Designing a minibinder against a universal stress protein

The target is a universal stress protein from an Actinomycetota bacterium.

Target sequence: MNTVRKIVVGIDGSQSSINALTWALHEAKRHSAAVHVVHVWSLPLAVDPMGGVIFSPVEEFRSAAEGVLKRTLETVKSLVGDTKITSTVEYGSASQHLLDAASTADMVVVGRRGHGGFLGLLIGSVAEQIAHHAKCPAVIVPL

Starting binder sequence: MEVELDGGTVIIEERDGRVINSVPVGDSVALFIVPRKEVKSLRDAFEKYTIYLRRLVEFLKAN

Structure prediction before any mutation:
Amino acid sequence: MNTVRKIVVGIDGSQSSINALTWALHEAKRHSAAVHVVHVWSLPLAVDPMGGVIFSPVEEFRSAAEGVLKRTLETVKSLVGDTKITSTVEYGSASQHLLDAASTADMVVVGRRGHGGFLGLLIGSVAEQIAHHAKCPAVIVPL
Amino acid sequence: MEVELDGGTVIIEERDGRVINSVPVGDSVALFIVPRKEVKSLRDAFEKYTIYLRRLVEFLKAN
Repeated sequence: MNTVRKIVVGIDGSQSSINALTWALHEAKRHSAAVHVVHVWSLPLAVDPMGGVIFSPVEEFRSAAEGVLKRTLETVKSLVGDTKITSTVEYGSASQHLLDAASTADMVVVGRRGHGGFLGLLIGSVAEQIAHHAKCPAVIVPL
Repeated sequence: MEVELDGGTVIIEERDGRVINSVPVGDSVALFIVPRKEVKSLRDAFEKYTIYLRRLVEFLKAN
């Protein structure tokens, strides 16, 4: 059995990401592992009819992202116990930031975005990228 | 490959350089995915990670 000392969790405020974090905290406790929580935000691209780029209110989007992380951590606060937990809010590509964080982790955990599907399985693009590229075990947790 | 685990059936398959363990319980499915290079076979992947798969089944049943 591989030693698990660090688990990276990606969250986006959805219930599946909260379930992912919940499972990861239970696992971390069993291994006395640290948990690193990553939330990634981006700006929607807007183009005016004249071909210019409309700048988004960056600080409002950043503040909202920090709020998502804060609420998520509060939701699971009772599960943390003695576990070392760290967190970060990053701008840009969720898959790239998570893969970078996972490169120094023993496990990466994300939620499955449960968009309609068939076979029972559509996974979000972030989970798909993690599944294809993570160099450590990857866990995709449903709702 | 299908393996029974605590009343749940784990489906283990290889795809695109990965070993994928699908843990279905009711309408829910969790995925536990390892790089193919980390294991010798589908059976080896199951045996090496069975404790995590067991806990995923328990988690899904509780939720």

Every structure here, and the effect of every substitution, comes from computer prediction rather than measurement.

What does F59Y do in the binder's helix, where F59 rests against target N19, T22, W23 and V141? The candidate is predicted to bind worse than the starting design. Tyrosine hydrogen-bonds to the target's N19 backbone and keeps W23 but leaves T22 and V141, suggesting that its hydroxyl costs more in packing than it repays.

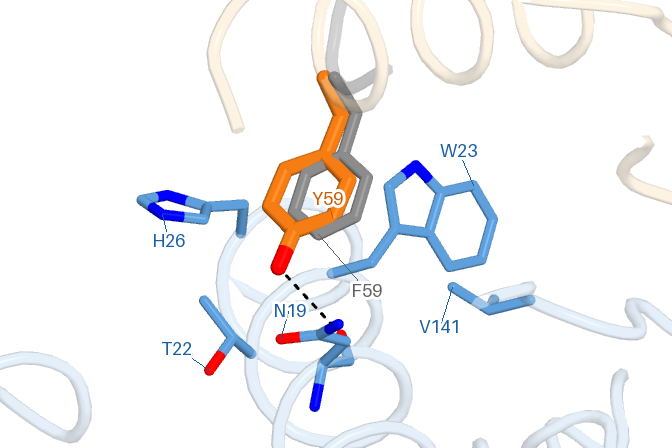
F59Y, with the old side chain gray, the new one orange, and target N19, T22, W23 and V141 blue. Here and below, any dashes link polar atoms that lie close in one sampled model; some don't hold up in repeat predictions, and the text doesn't count them.

How does I33Y fare in the binder's fourth strand, where I33 touches target A131 and I140 and pairs its backbone with A138? It ranks far worse. Tyrosine keeps these contacts, so they do not explain the drop, though the large ring may fit poorly.

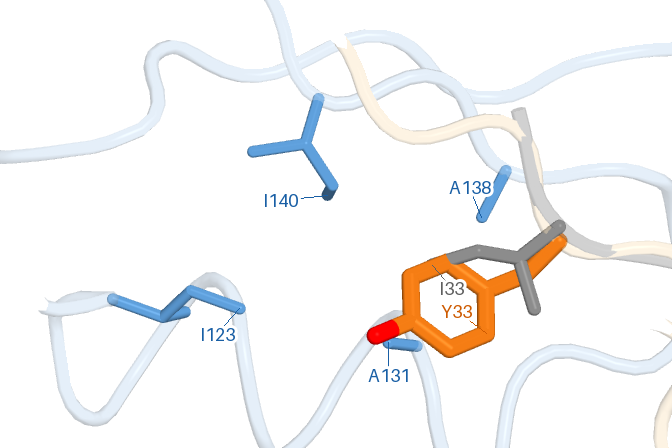
I33Y beside target I123, A131, A138 and I140.

What follows from R55Q, given that helix residue R55 forms a salt bridge with target E27 while lying near the like charge of target R30? The ranking is about the same. Glutamine still touches both, and losing the attraction may be offset by losing the repulsion.

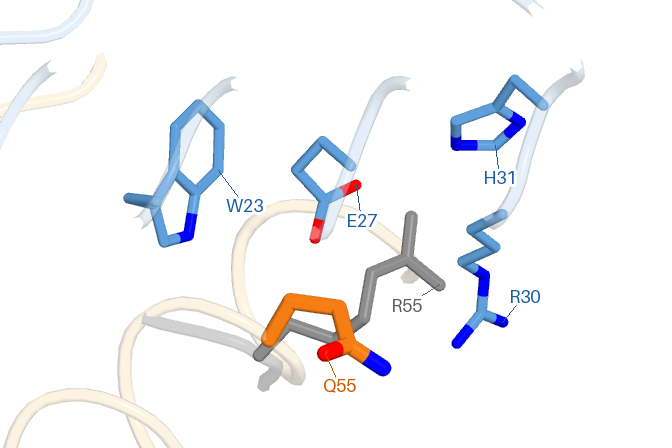
R55Q beside target E27 and R30.

What about L31A in the fourth strand, where L31 meets target I140 through both packing and a backbone hydrogen bond? This is predicted to weaken binding greatly. Alanine retains both interactions, but the binder's L56 and F59 lose target V139 and V141. Leucine's bulk probably helps seat the wider interface.

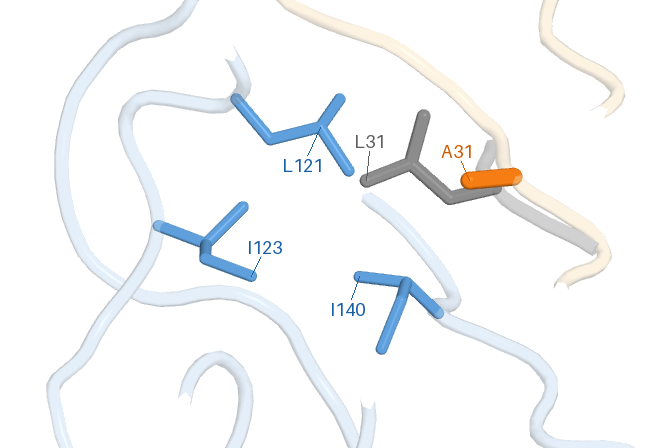
L31A beside target L121, I123 and I140.

How does L60I compare, at a helix position that leans on target P142? Predicted binding is essentially unchanged, so the starting design remains the incumbent, the best so far. Isoleucine also reaches the proline, as might be expected of an equally large hydrophobic side chain.

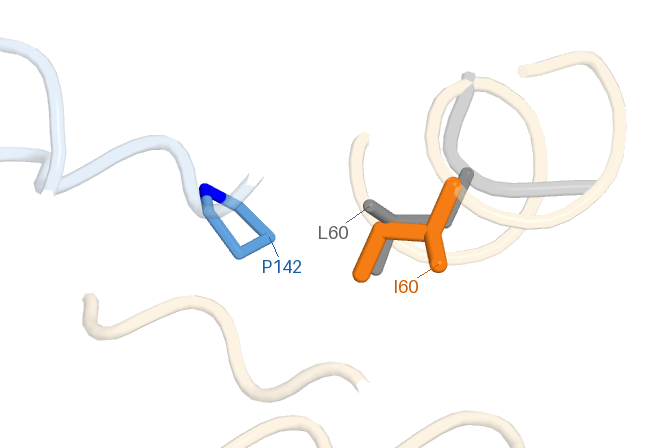
L60I beside target P142.

What happens with S22E in the binder's third strand, where serine has no lasting contact with the target? The candidate ranks better and becomes the incumbent. Glutamate lies against target L119, and the binder's Y52 gains a hydrogen bond to target H31. With no salt bridge to the target appearing, the benefit may come from the longer side chain's reach.

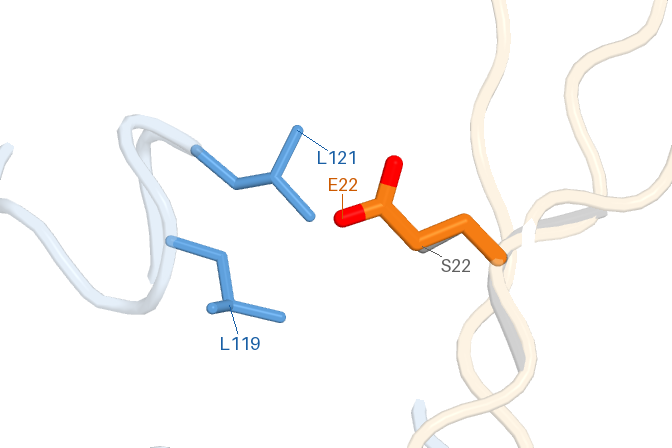
S22E beside target L119 and L121.

Where does R15K lead, when R15 in the second strand touches target L119? It ranks level with the incumbent and is not kept. Lysine loses that contact, and the binder's E13 and I20 also come away from target L119, suggesting that these particular contacts contribute little.

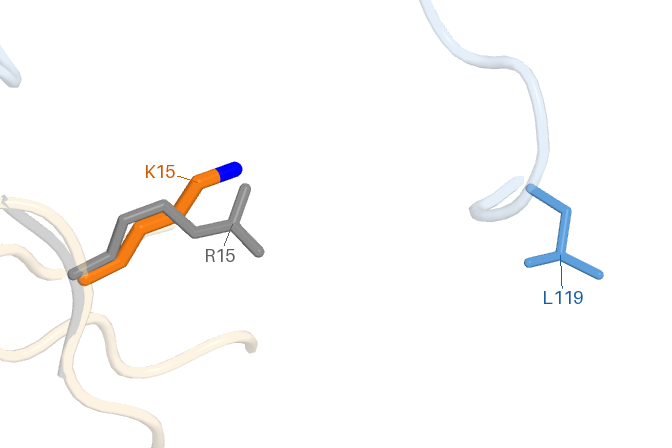
R15K beside target L119.

What is the effect of Y52R in the helix, where Y52 sits against target M1, E27, H31 and M107 and hydrogen-bonds to H31? The candidate is predicted to bind much worse. Arginine only grazes this patch and lacks the hydrogen bond. A broad ring seems to fill the site better than a flexible charged chain, even with the acidic E27 nearby.

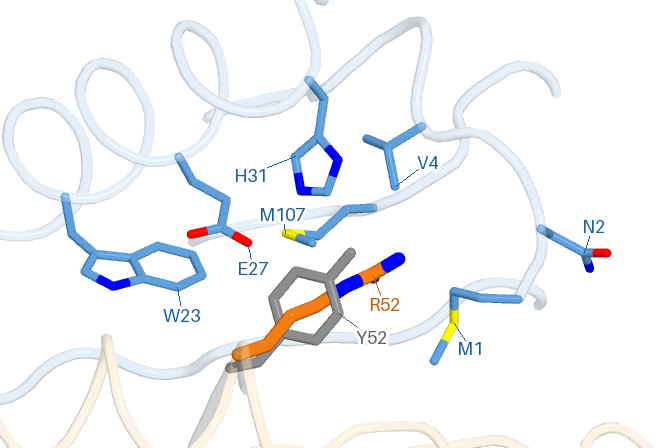
Y52R beside target M1, E27, H31 and M107.

How does L31S turn out, with L31 now touching target L121 as well as pairing with and touching I140? It ranks far below the incumbent. Serine holds on to I140 and hydrogen-bonds to target R112, but loses L121. As with alanine, the likely problem is missing hydrophobic bulk, which a new polar bond does not replace.

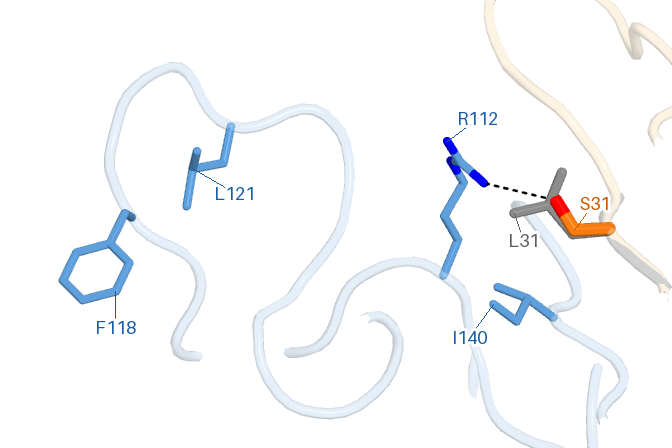
L31S beside target R112, L121 and I140.

What comes of I20S in the third strand, where I20 lies against target F118 and L119? Binding is predicted to weaken. Serine makes no stable contact, and the binder's L31 loses target L121. Since R15K loses the I20 contacts without penalty, isoleucine may matter more for supporting the binder's sheet than for touching the target.

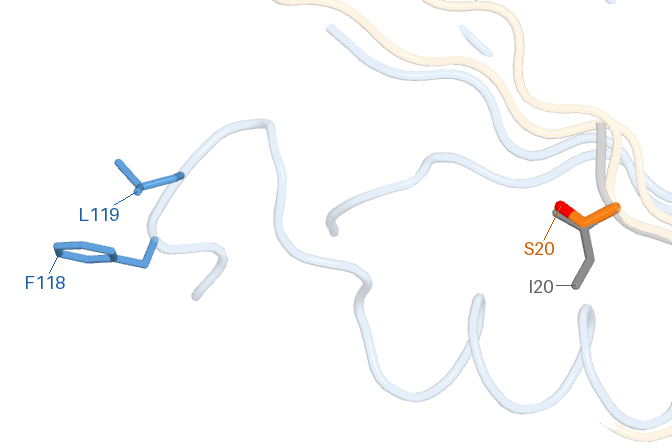
I20S beside target F118 and L119.

What does Y49Q do in the helix, where Y49 touches target M1 in the incumbent and P137 in the starting design? This candidate ranks much worse. Glutamine finds no lasting partner on the target. The ring plausibly provides a hydrophobic surface for the target, or for the binder's own core, that an amide cannot.

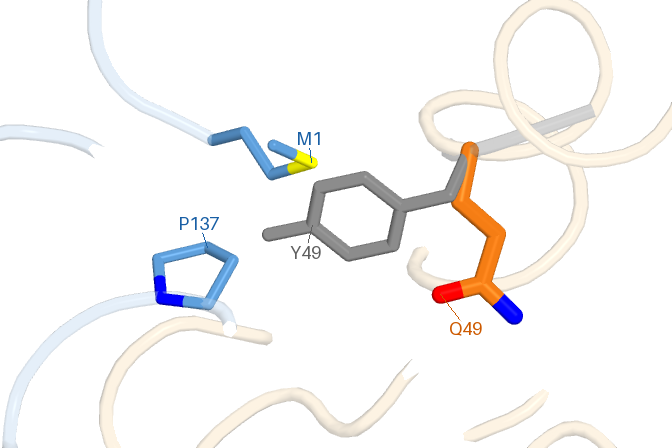
Y49Q beside target M1 and P137.

What about L60V, replacing the leucine that rests on target P142? It is predicted to weaken binding sharply. Valine still touches P142 and adds target L143, so lost contact here is not the explanation. Because isoleucine is tolerated, the shorter side chain may let the helix settle less favorably.

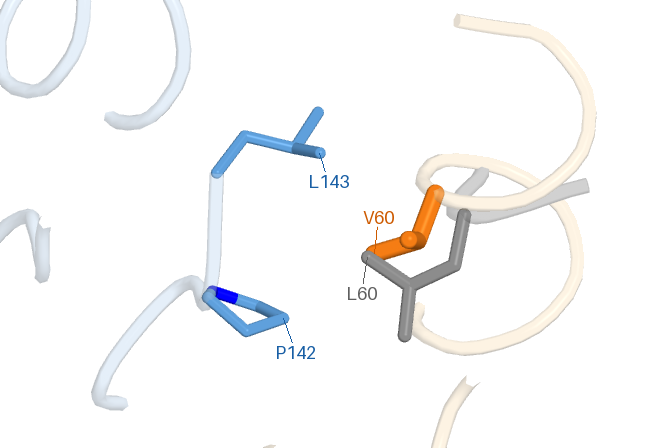
L60V beside target P142 and L143.

How does R55H fare in place of the arginine that is drawn to target E27 and crowds the positive charge of R30? The candidate is predicted to bind better and takes over as incumbent, keeping S22E. Histidine touches and hydrogen-bonds to both target residues. Largely neutral and able to donate and accept, it likely suits this pair of opposite charges, and the bonds would explain its edge over glutamine, which only touches them.

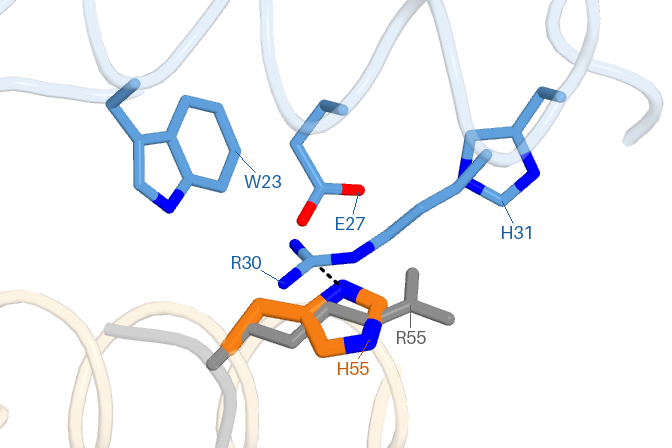
R55H beside target E27 and R30.

What follows from I33T, where I33 contacts target A131 and pairs its backbone with A138? It ranks worse. Threonine keeps the pairing but trades packing on A131 for a hydrogen bond to that residue's backbone, while the binder's R18 loses its bond to target H132. Taken with the tyrosine result, this suggests a site suited to a medium-sized nonpolar side chain.

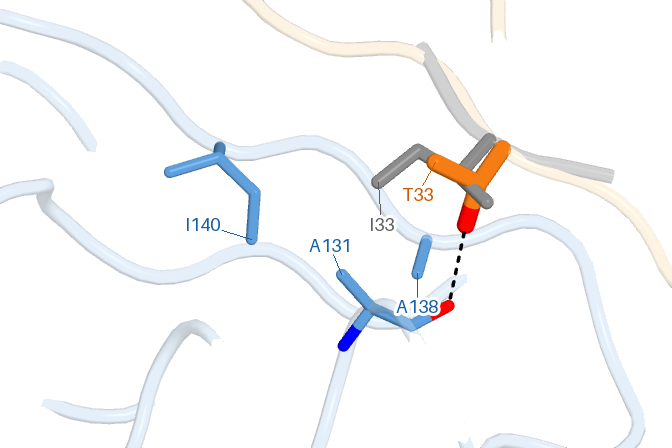
I33T beside target A131, A138 and I140.

What happens with E58H in the helix, where E58 only brushes target R30? The ranking hardly moves, and the incumbent stays. Histidine makes no persistent contact, so the glutamate's attraction to R30 appears to count for little here.

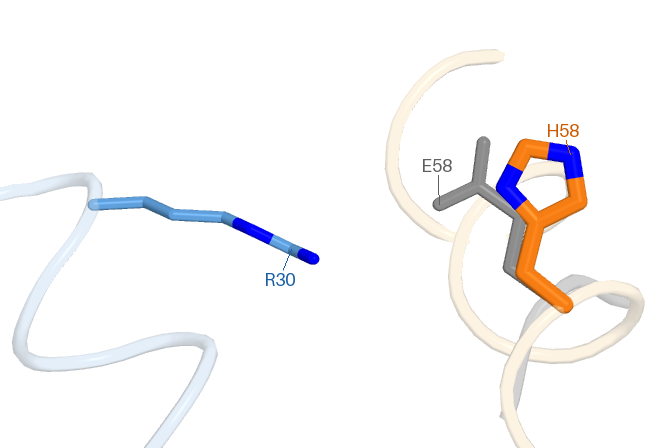
E58H beside target R30.

How does P24R turn out, at a third-strand proline with no regular target contact? It is predicted to strengthen binding, and joins S22E and R55H in a new incumbent. Arginine has no regular contact either, so the interface does not explain the gain. Removing proline might relieve a constraint on the binder's strand.

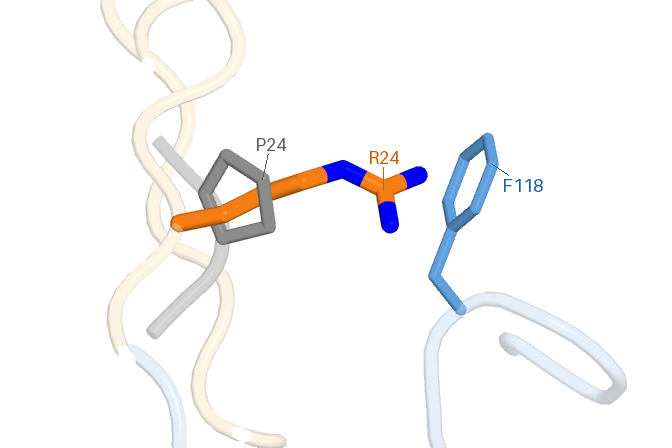
P24R with target F118.

Where does V29I lead, at a fourth-strand valine that skims target R112 and P142? The candidate is predicted to bind about as well as the incumbent and is not adopted. Isoleucine skims the same residues, so its extra carbon seems to find nothing to fill.

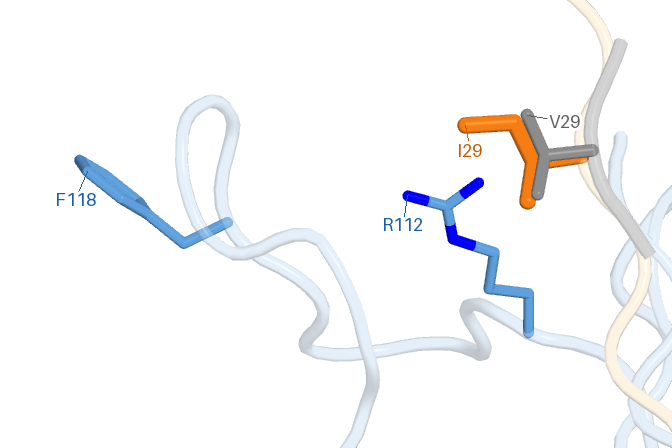
V29I with target R112 and F118.

What is the effect of I51L, at a helix position that has no stable target contact in the incumbent? It ranks about the same, leaving the incumbent in place. Leucine just brushes target H31, probably too lightly to matter.

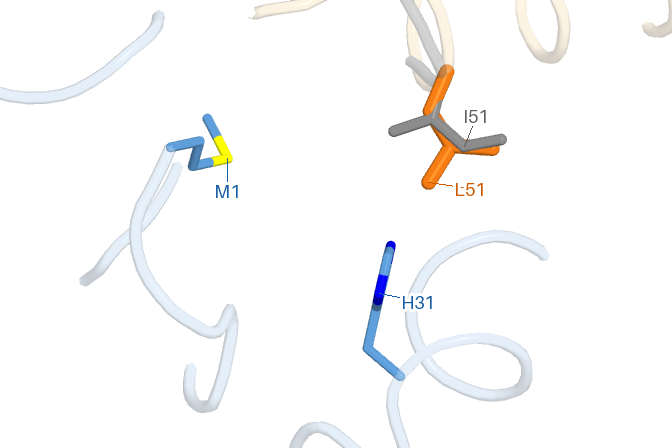
I51L with target M1 and H31.

What does F32G do in the fourth strand, where F32 covers target M107, P137 and V139? The candidate is predicted to bind far worse. Glycine gives up these contacts and scarcely reaches target A138, and the binder's V34 loses target P137. The likely causes are an empty hydrophobic space and a more flexible strand.

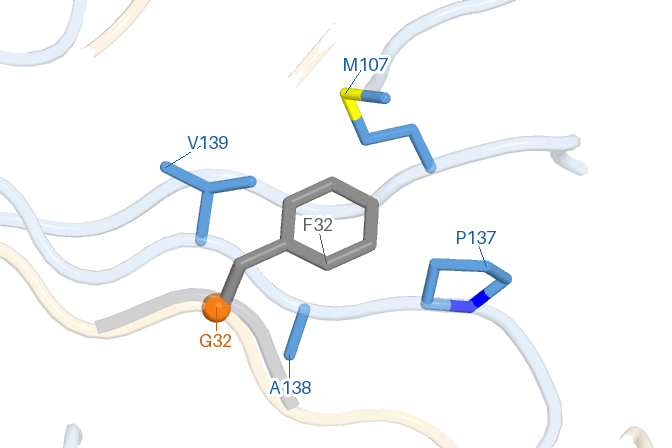
F32G beside target M107, P137, A138 and V139.

The best design overall carries S22E+P24R+R55H. It ranks far better than the starting design, and its interface is predicted with confidence.

Final binder sequence: MEVELDGGTVIIEERDGRVINEVRVGDSVALFIVPRKEVKSLRDAFEKYTIYLRHLVEFLKAN

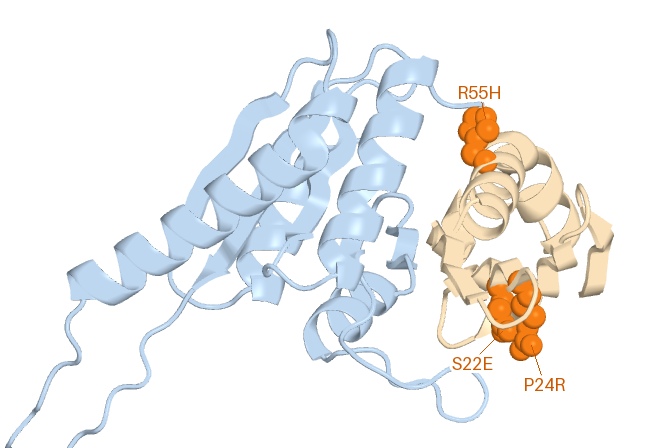
The final complex, with the target pale blue, the binder pale orange and the side chains that differ from the start as orange spheres.

So what does this target want from a binder? The predictions favor a strand that pairs with target A138 and I140 and carries substantial hydrophobic side chains: leucine at binder position 31, phenylalanine at 32 over target M107, P137 and V139, and isoleucine at 33 against target A131. The binder's R18 also hydrogen-bonds to the target backbone at A131, H132 and A134, though no candidate tests it.

On the binder's helix, the predictions favor tyrosines at 49 and 52, phenylalanine at 59 against target W23 and its neighbors, and leucine or isoleucine at 60 against target P142. Histidine at 55 is preferred between target E27 and R30. Elsewhere in the binder, they favor isoleucine at 20, glutamate at 22 and arginine at 24, while positions 15, 29, 51 and 58 tolerate the substitutions tried.

They disfavor shrinking the hydrophobic anchors, putting a large ring at binder position 33, or replacing either tyrosine with a flexible polar chain. At binder positions 31, 33 and 59, gaining a hydrogen bond while losing packing is predicted to weaken binding.